Client: The target is the arthropod translation initiation factor eIF1: MSAGIQNLKTFDPFADAIRGDEQGVQDGLIHVRIQQRNGRKTLTTVQGISDDYDKKKIVRACKKEFACNGTVVEHPEYGEVMQLQGDQRNNICQFLTRIGIAKPEQLKVHGF

The starting nanobody, numbered sequentially, is: EVQLVESGGGLVQAGGSLRLSCVASGITLEYSALAWYRQPPGNERDWVATIYKDLILYADSVKGRFTVSRDNAKNTLYLQMNSLEPEDTATYYCWDQASQIWGQGTLVTVSS

Predicted structure:
């Protein structure tokens, strides 16, 4: 377990969004979620982008484009997950579609 | 109105190099999301690389061997391919994300 490079053990942004109905998590979709953490700050997480893509570069571009903070974290089950400050669900979906990383049908937006 | 024309393909021995060009009209490459894809014989089209502003992404299979660049004055996208392998044999396509327009492709054959 890659506990030394991430803080996912004290806060799991996926706990409510993936429980109960995420049998067969390898569905080929890119999951976009929001989560509150530590006093109501909202985070947007993006899971399922192909390992072929350099997610650190993608996050760097998102930070410029959305004027937000962001990072890539390693999740024990889901690998690299992008985290962006704020509710960036609409922005990230438009961005990933614009640059061709995702088709609209590959994006599943959670938390409404 | 958007047209993309690829050139530079050909027959090359393993270990060799080629530079592909994609000349665009009807769009301004500097502000467009563009990609290189390739289609090996008898297979589906695979993503190779994407460029959007200063963001450049590569498929893992080509990292360190292929380099994308852009000449805004000539409205031309380049793919420099080094250390070519037989598995790189494919028809290479330029793609504009916004218009959804493909070029007609240029064939690269890498012989052993």
């Amino acid at each position: 377990m890659s506990a030394g490079i991430q803080n996912l053990k004290t806060f799991d942004p996926f706990a409510d969004a993936i429980r109960g109905d995420e049998q067969g998590v390898q569905d080929g979709l890119i999951h976009v979620r929001i989560q509150q953490r530590n006093g109501r700050k909202t985070l947007t997480t993006v899971q399922g982008i192909s390992d072929d893509y350099d997610k650190k570069k993608i996050v760097r571009a998102c930070k410029k484009e959305f004027a937000c903070n962001g990072t890539v974290v390693e999740h024990p089950e889901y690998g690299e997950v992008m985290q962006l400050q704020g509710d960036q669900r609409n922005n990230i979906c438009q961005f990933l579609t614009r640059i061709g990383i995702a088709k609209p049908e590959q994006l599943k937006v959670h938390g409404f | 109105e958007v047209q993309l024309v690829e050139s530079g393909g050909g027959l090359v021995q393993a270990g060799g190099s080629l530079r592909l060009s994609c000349v665009a009209s009807g769009i301004t490459l500097e502000y467009s999301a563009l990609a290189w894809y390739r289609q090996p014989p008898g297979n589906e089209r695979d993503w190779v690389a994407t460029i959007y502003k200063d963001l450049i992404l590569y498929a893992d299979s080509v990292k360190g061997r292929f380099t994308v660049s852009r000449d805004n004055a000539k409205n031309t996208l380049y793919l420099q391919m080094n250390s070519l392998e037989p598995e790189d044999t494919a028809t290479y396509y330029c793609w504009d994300q916004a218009s959804q327009i493909w070029g007609q492709g240029t064939l690269v054959t890498v012989s052993s």

Consultant: All structures and binding changes discussed here are computational predictions, with no measurement to confirm them.

Client: What does Y52->A do in the binder's CDR2? The tyrosine hydrogen-bonds to target E65 and R98 and packs against F95, R98 and I99.

Consultant: It is predicted to impair binding severely, and the variant has no reliable docked pose. Alanine lacks both the ring and the hydroxyl, so it probably leaves the helical surface uncovered and the polar partners unmet.

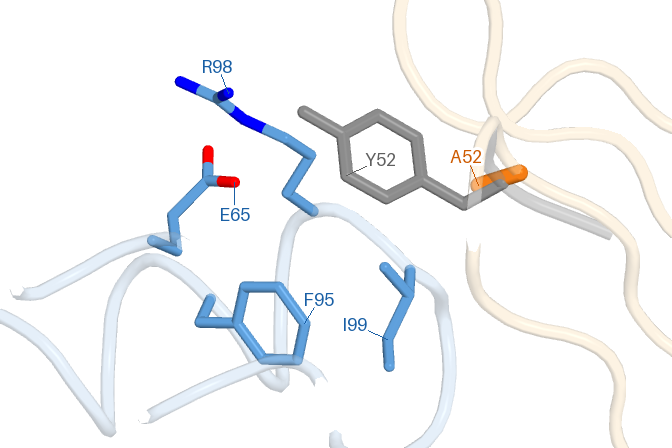
Y52->A overlaid on the parent's pose, with the old side chain gray, the new one orange, and target E65, F95, R98 and I99 blue. Dashes in these pictures mark polar contacts in a single prediction; the text follows the consensus of the predictions, so the two can differ.

Client: What about Q97->Y in CDR3? The glutamine hydrogen-bonds to the backbone of target T97 and rests against R98 and G100.

Consultant: The predicted effect is strongly negative, with no trustworthy placement of the binder. A large, rigid tyrosine may not fit where the helix runs into a loop.

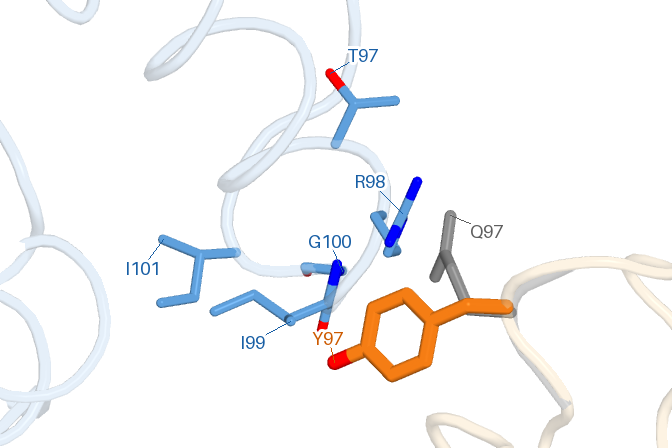
Q97->Y overlaid on the parent's pose, near target T97, R98 and G100.

Client: CDR2 residue K53 forms a salt bridge with target E65. How does K53->Y fare?

Consultant: It ranks far worse, and its binding mode is uncertain. Tyrosine has no positive charge to offer the glutamate, which is the likely problem, though its bulk could also contribute.

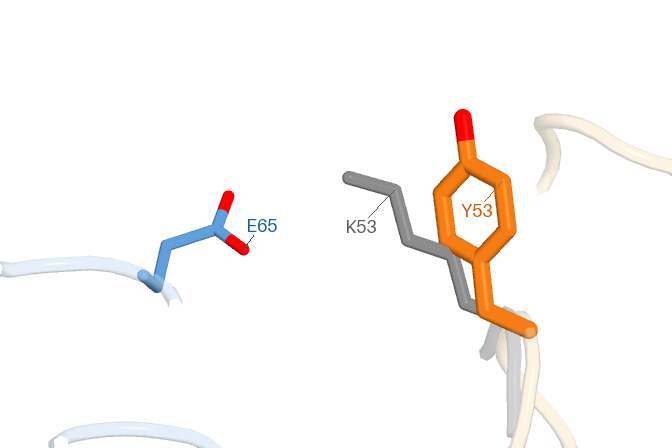
K53->Y overlaid on the parent's pose, beside target E65.

Client: And Y52->N, at the tyrosine that touches target E65, F95, R98 and I99?

Consultant: The calculation strongly disfavors it and settles on no convincing complex. Asparagine can make hydrogen bonds, but it is probably too short and polar to stand in for the ring.

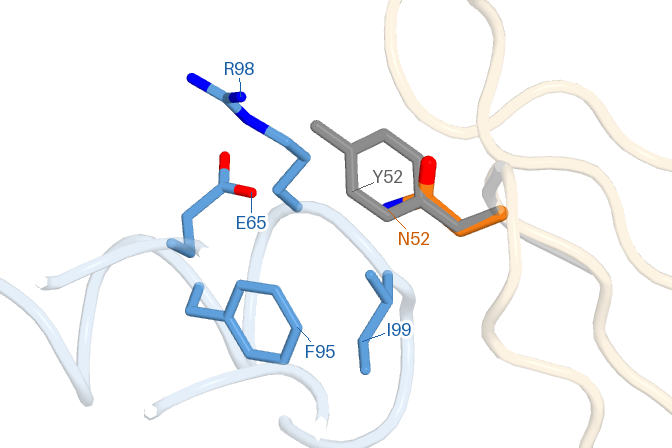
Y52->N overlaid on the parent's pose, among target E65, F95, R98 and I99.

Client: A59, in CDR2, only grazes target D52. What happens with A59->P?

Consultant: It is predicted to improve binding greatly, and this variant becomes the parent. The proline packs against target D52, in a loop. Its ring adds contact surface and restricts the binder's backbone, which may hold this stretch in a shape suited to the target.

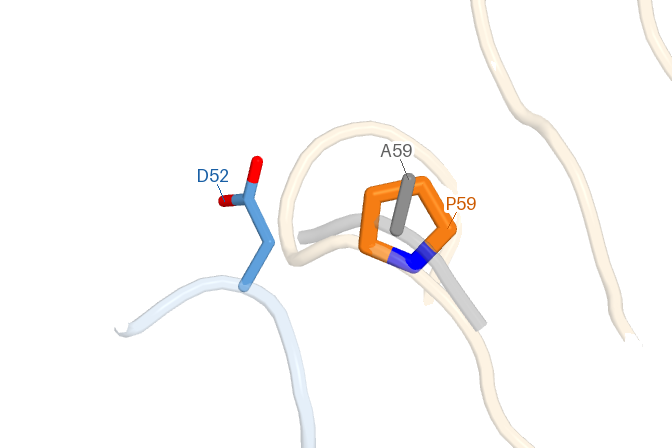
A59->P beside target D52.

Client: In this parent, binder Y52 packs against target F95, R98 and I99. What does Y52->E do?

Consultant: The variant ranks far worse and cannot be docked with confidence. Glutamate might seem a partner for R98, but it would bring negative charge close to E65 and to hydrophobic side chains. Taken with alanine and asparagine, it suggests that the aromatic ring matters here.

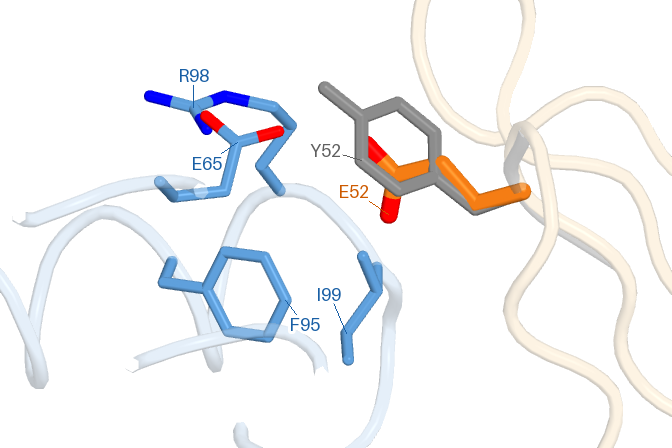
Y52->E overlaid on the parent's pose, among target E65, F95, R98 and I99.

Client: How about Q97->H? In the current parent, the glutamine lies against target G100.

Consultant: That is predicted to be neutral, so the parent keeps glutamine. Histidine retains the G100 contact and also reaches I99. Its ring is polar and smaller than tyrosine's, which may be why it is accommodated, but the added contact brings no clear gain.

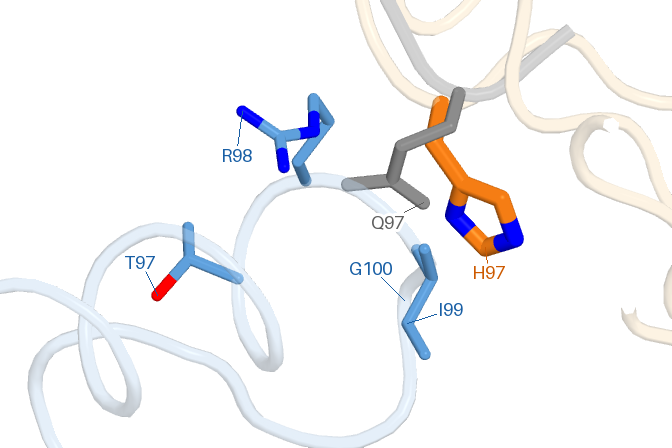
Q97->H near target T97, R98, I99 and G100.

Client: Binder L57, in CDR2, packs against target K57 and I58. What is the prediction for L57->N?

Consultant: It is strongly deleterious, leaving the pose unresolved. Asparagine is close to leucine in size, so the likely fault is polarity: an amide is a poor match for isoleucine and the hydrocarbon part of lysine.

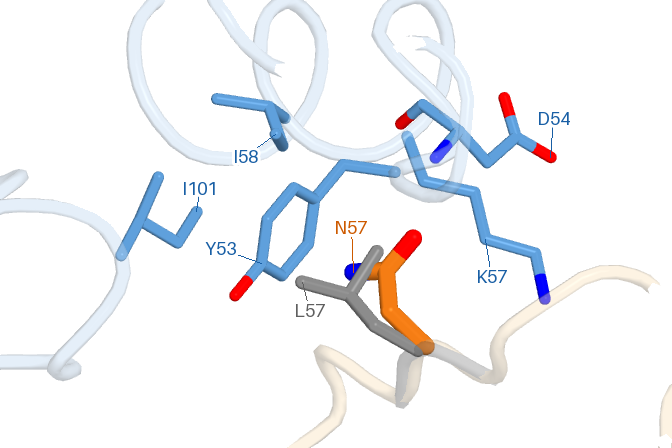
L57->N overlaid on the parent's pose, near target K57, I58 and I101.

Client: Does L57->F suit that same spot against target K57 and I58?

Consultant: The calculation disfavors it heavily, again without a dependable pose. Hydrophobicity alone appears insufficient, since a broad, flat ring may not fit the space that branched leucine fills.

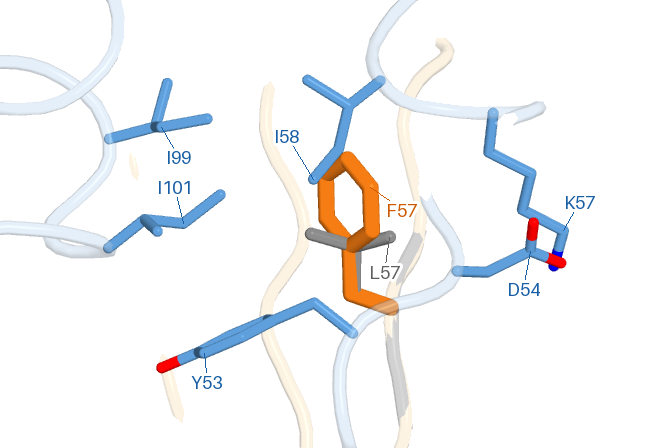
L57->F overlaid on the parent's pose, near target K57, I58, I99 and I101.

Client: And L57->R, replacing the leucine next to target K57 and I58?

Consultant: The predicted effect is again strongly negative, and no credible complex emerges. Arginine would bring a long, positive side chain next to a lysine and onto a nonpolar patch. This position seems to need both leucine's shape and its hydrophobicity.

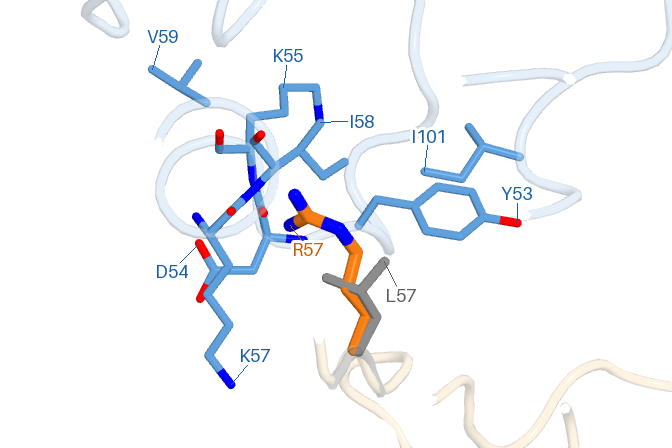
L57->R overlaid on the parent's pose, near target D54, K57 and I58.

Client: What does Q97->K do to the CDR3 position that touches target G100?

Consultant: It is predicted to impair binding, and glutamine stays. Lysine still packs against G100, so the contacts do not explain the decline. Its positive charge may be unwelcome near target R98.

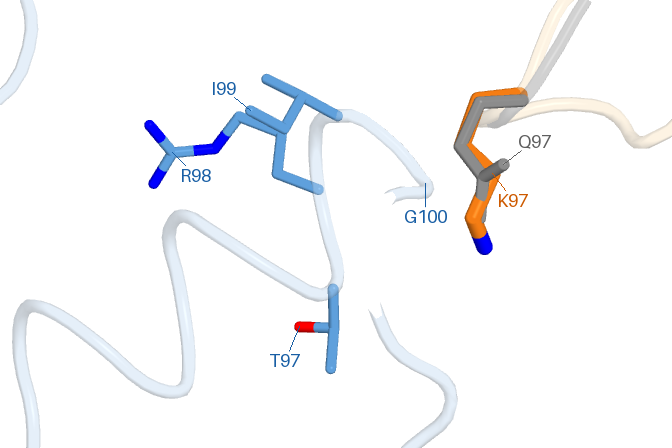
Q97->K near target T97, R98, I99 and G100.

Client: I56, in CDR2, makes a backbone hydrogen bond to target K57. How does I56->E rank?

Consultant: It ranks better and is carried into the parent. The backbone hydrogen bond persists, while binder L55 loses a contact with target F95. No new contact accounts for the gain. Glutamate may simply suit an exposed position, or complement the target's nearby lysines from a distance.

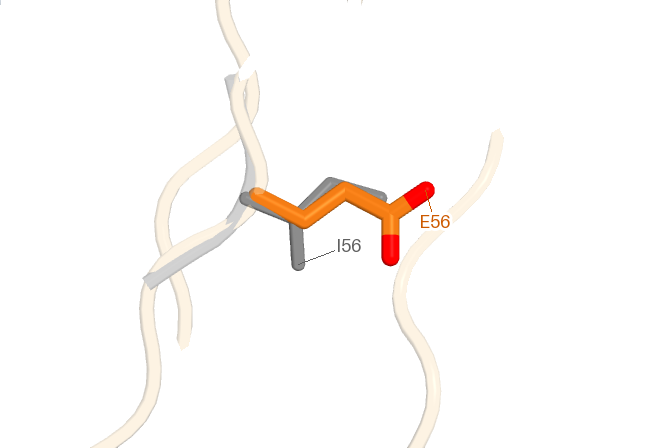
I56->E, with no target residue close enough to be drawn.

Client: In CDR1, A33 packs against target I99. What about A33->V?

Consultant: The calculation strongly disfavors that replacement, and the binder's placement becomes unreliable. Alanine probably fits so closely against I99 that valine's extra methyl groups crowd the interface.

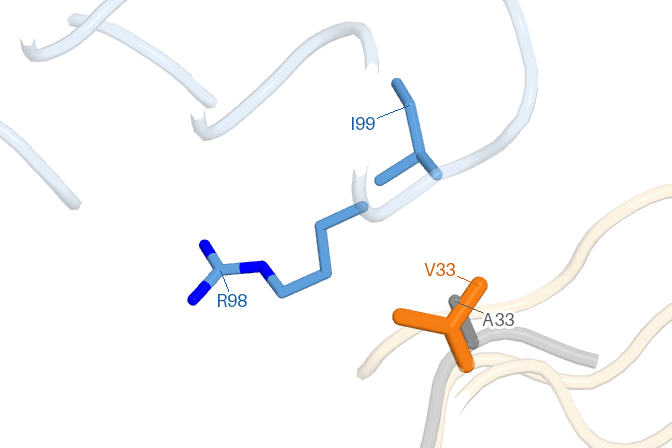
A33->V beside target R98 and I99.

Client: CDR2 residue L55 lies against target K57 and A61. What is expected of L55->E?

Consultant: It is predicted to be highly deleterious, with no well-defined pose. Although a lysine is nearby, leucine covers a largely nonpolar piece of helix, where burying a carboxylate would probably be costly.

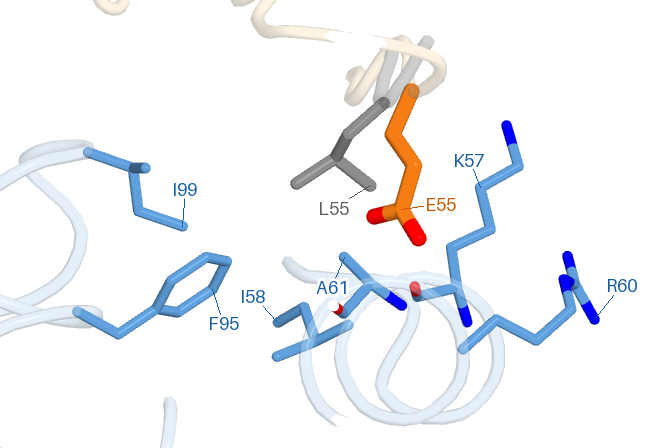
L55->E overlaid on the parent's pose, near target K57, A61 and F95.

Client: T50, also in CDR2, just brushes target I99. What does T50->I do?

Consultant: The predicted effect is positive, so isoleucine joins the parent. It lightly touches target Y53, I99 and I101. It keeps threonine's branching but trades the hydroxyl for hydrocarbon, which plausibly suits these hydrophobic neighbors, even though the contacts are slight.

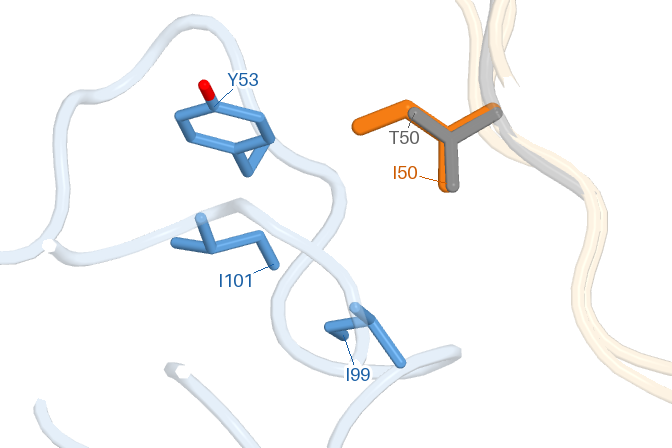
T50->I near target Y53, I99 and I101.

Client: And L55->A, at the leucine resting on target K57 and A61?

Consultant: This variant ranks far worse. The binder adopts a different pose, in which the alanine only skims target Q94. Together with the glutamate result, this suggests that a sizable hydrophobic side chain here helps keep the binder in place.

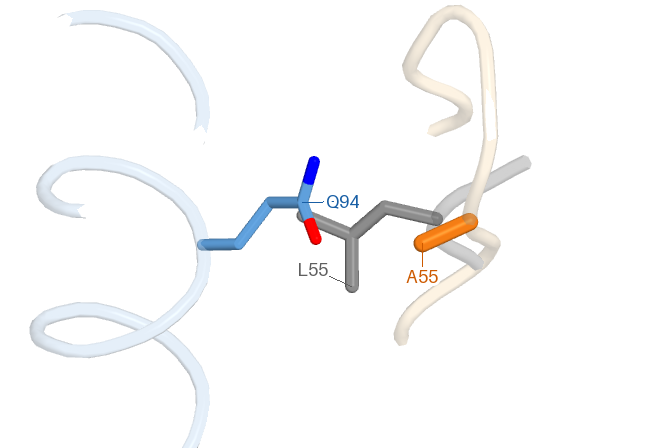
L55->A near target Q94, with the parent overlaid on the variant's pose.

Client: What about K53->R, at the salt bridge with target E65?

Consultant: Predicted binding is essentially unchanged, and the parent keeps lysine. Arginine forms the same salt bridge. Given the tyrosine result, a positive charge on a flexible side chain seems to be what counts.

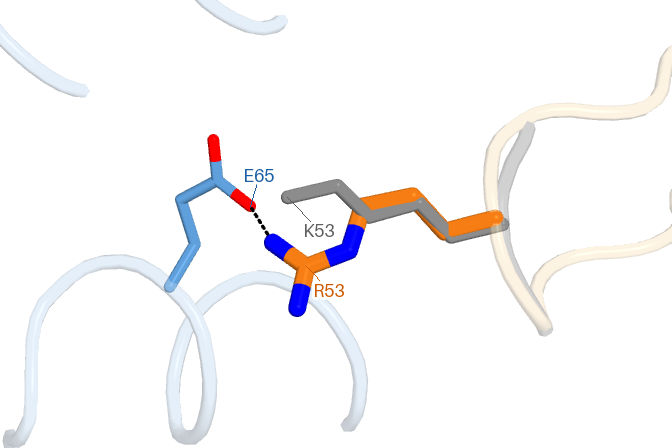
K53->R beside target E65.

Client: Which design comes out best overall?

Consultant: The one carrying T50->I/I56->E/A59->P. It ranks far better than the start, and its interface is predicted with confidence.

Its sequence is: EVQLVESGGGLVQAGGSLRLSCVASGITLEYSALAWYRQPPGNERDWVAIIYKDLELYPDSVKGRFTVSRDNAKNTLYLQMNSLEPEDTATYYCWDQASQIWGQGTLVTVSS

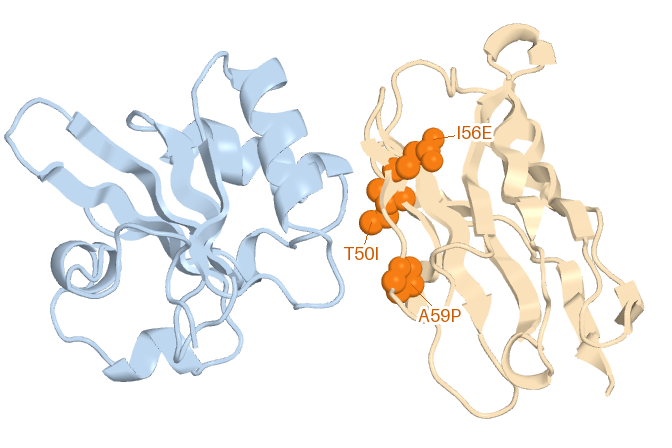
The final complex, with the target pale blue, the binder pale orange, and side chains that differ from the start as orange spheres.

Client: So what does this target want from a binder?

Consultant: The predictions favor a close hydrophobic fit to its helices, flanked by complementary charges, with CDR2 doing most of the work. They favor binder Y52 over target F95, R98 and I99, binder L55 on target K57 and A61, binder L57 on target K57 and I58, and a small A33 against target I99.

Around that core, they favor lysine or arginine at binder position 53 for target E65, and glutamine or histidine at 97 near target G100. Binder D54 pairs with target K64, and framework W47 packs against target D52 and Y53, though neither was varied. The predicted gains come from positions with little side-chain contact to begin with: proline at 59, isoleucine at 50 and glutamate at 56.

The calculations argue against shrinking binder Y52 or L55, placing polar or charged side chains at 52, 55 or 57, adding bulk at 33 or 57, giving up the positive charge at 53, and putting tyrosine or lysine at 97.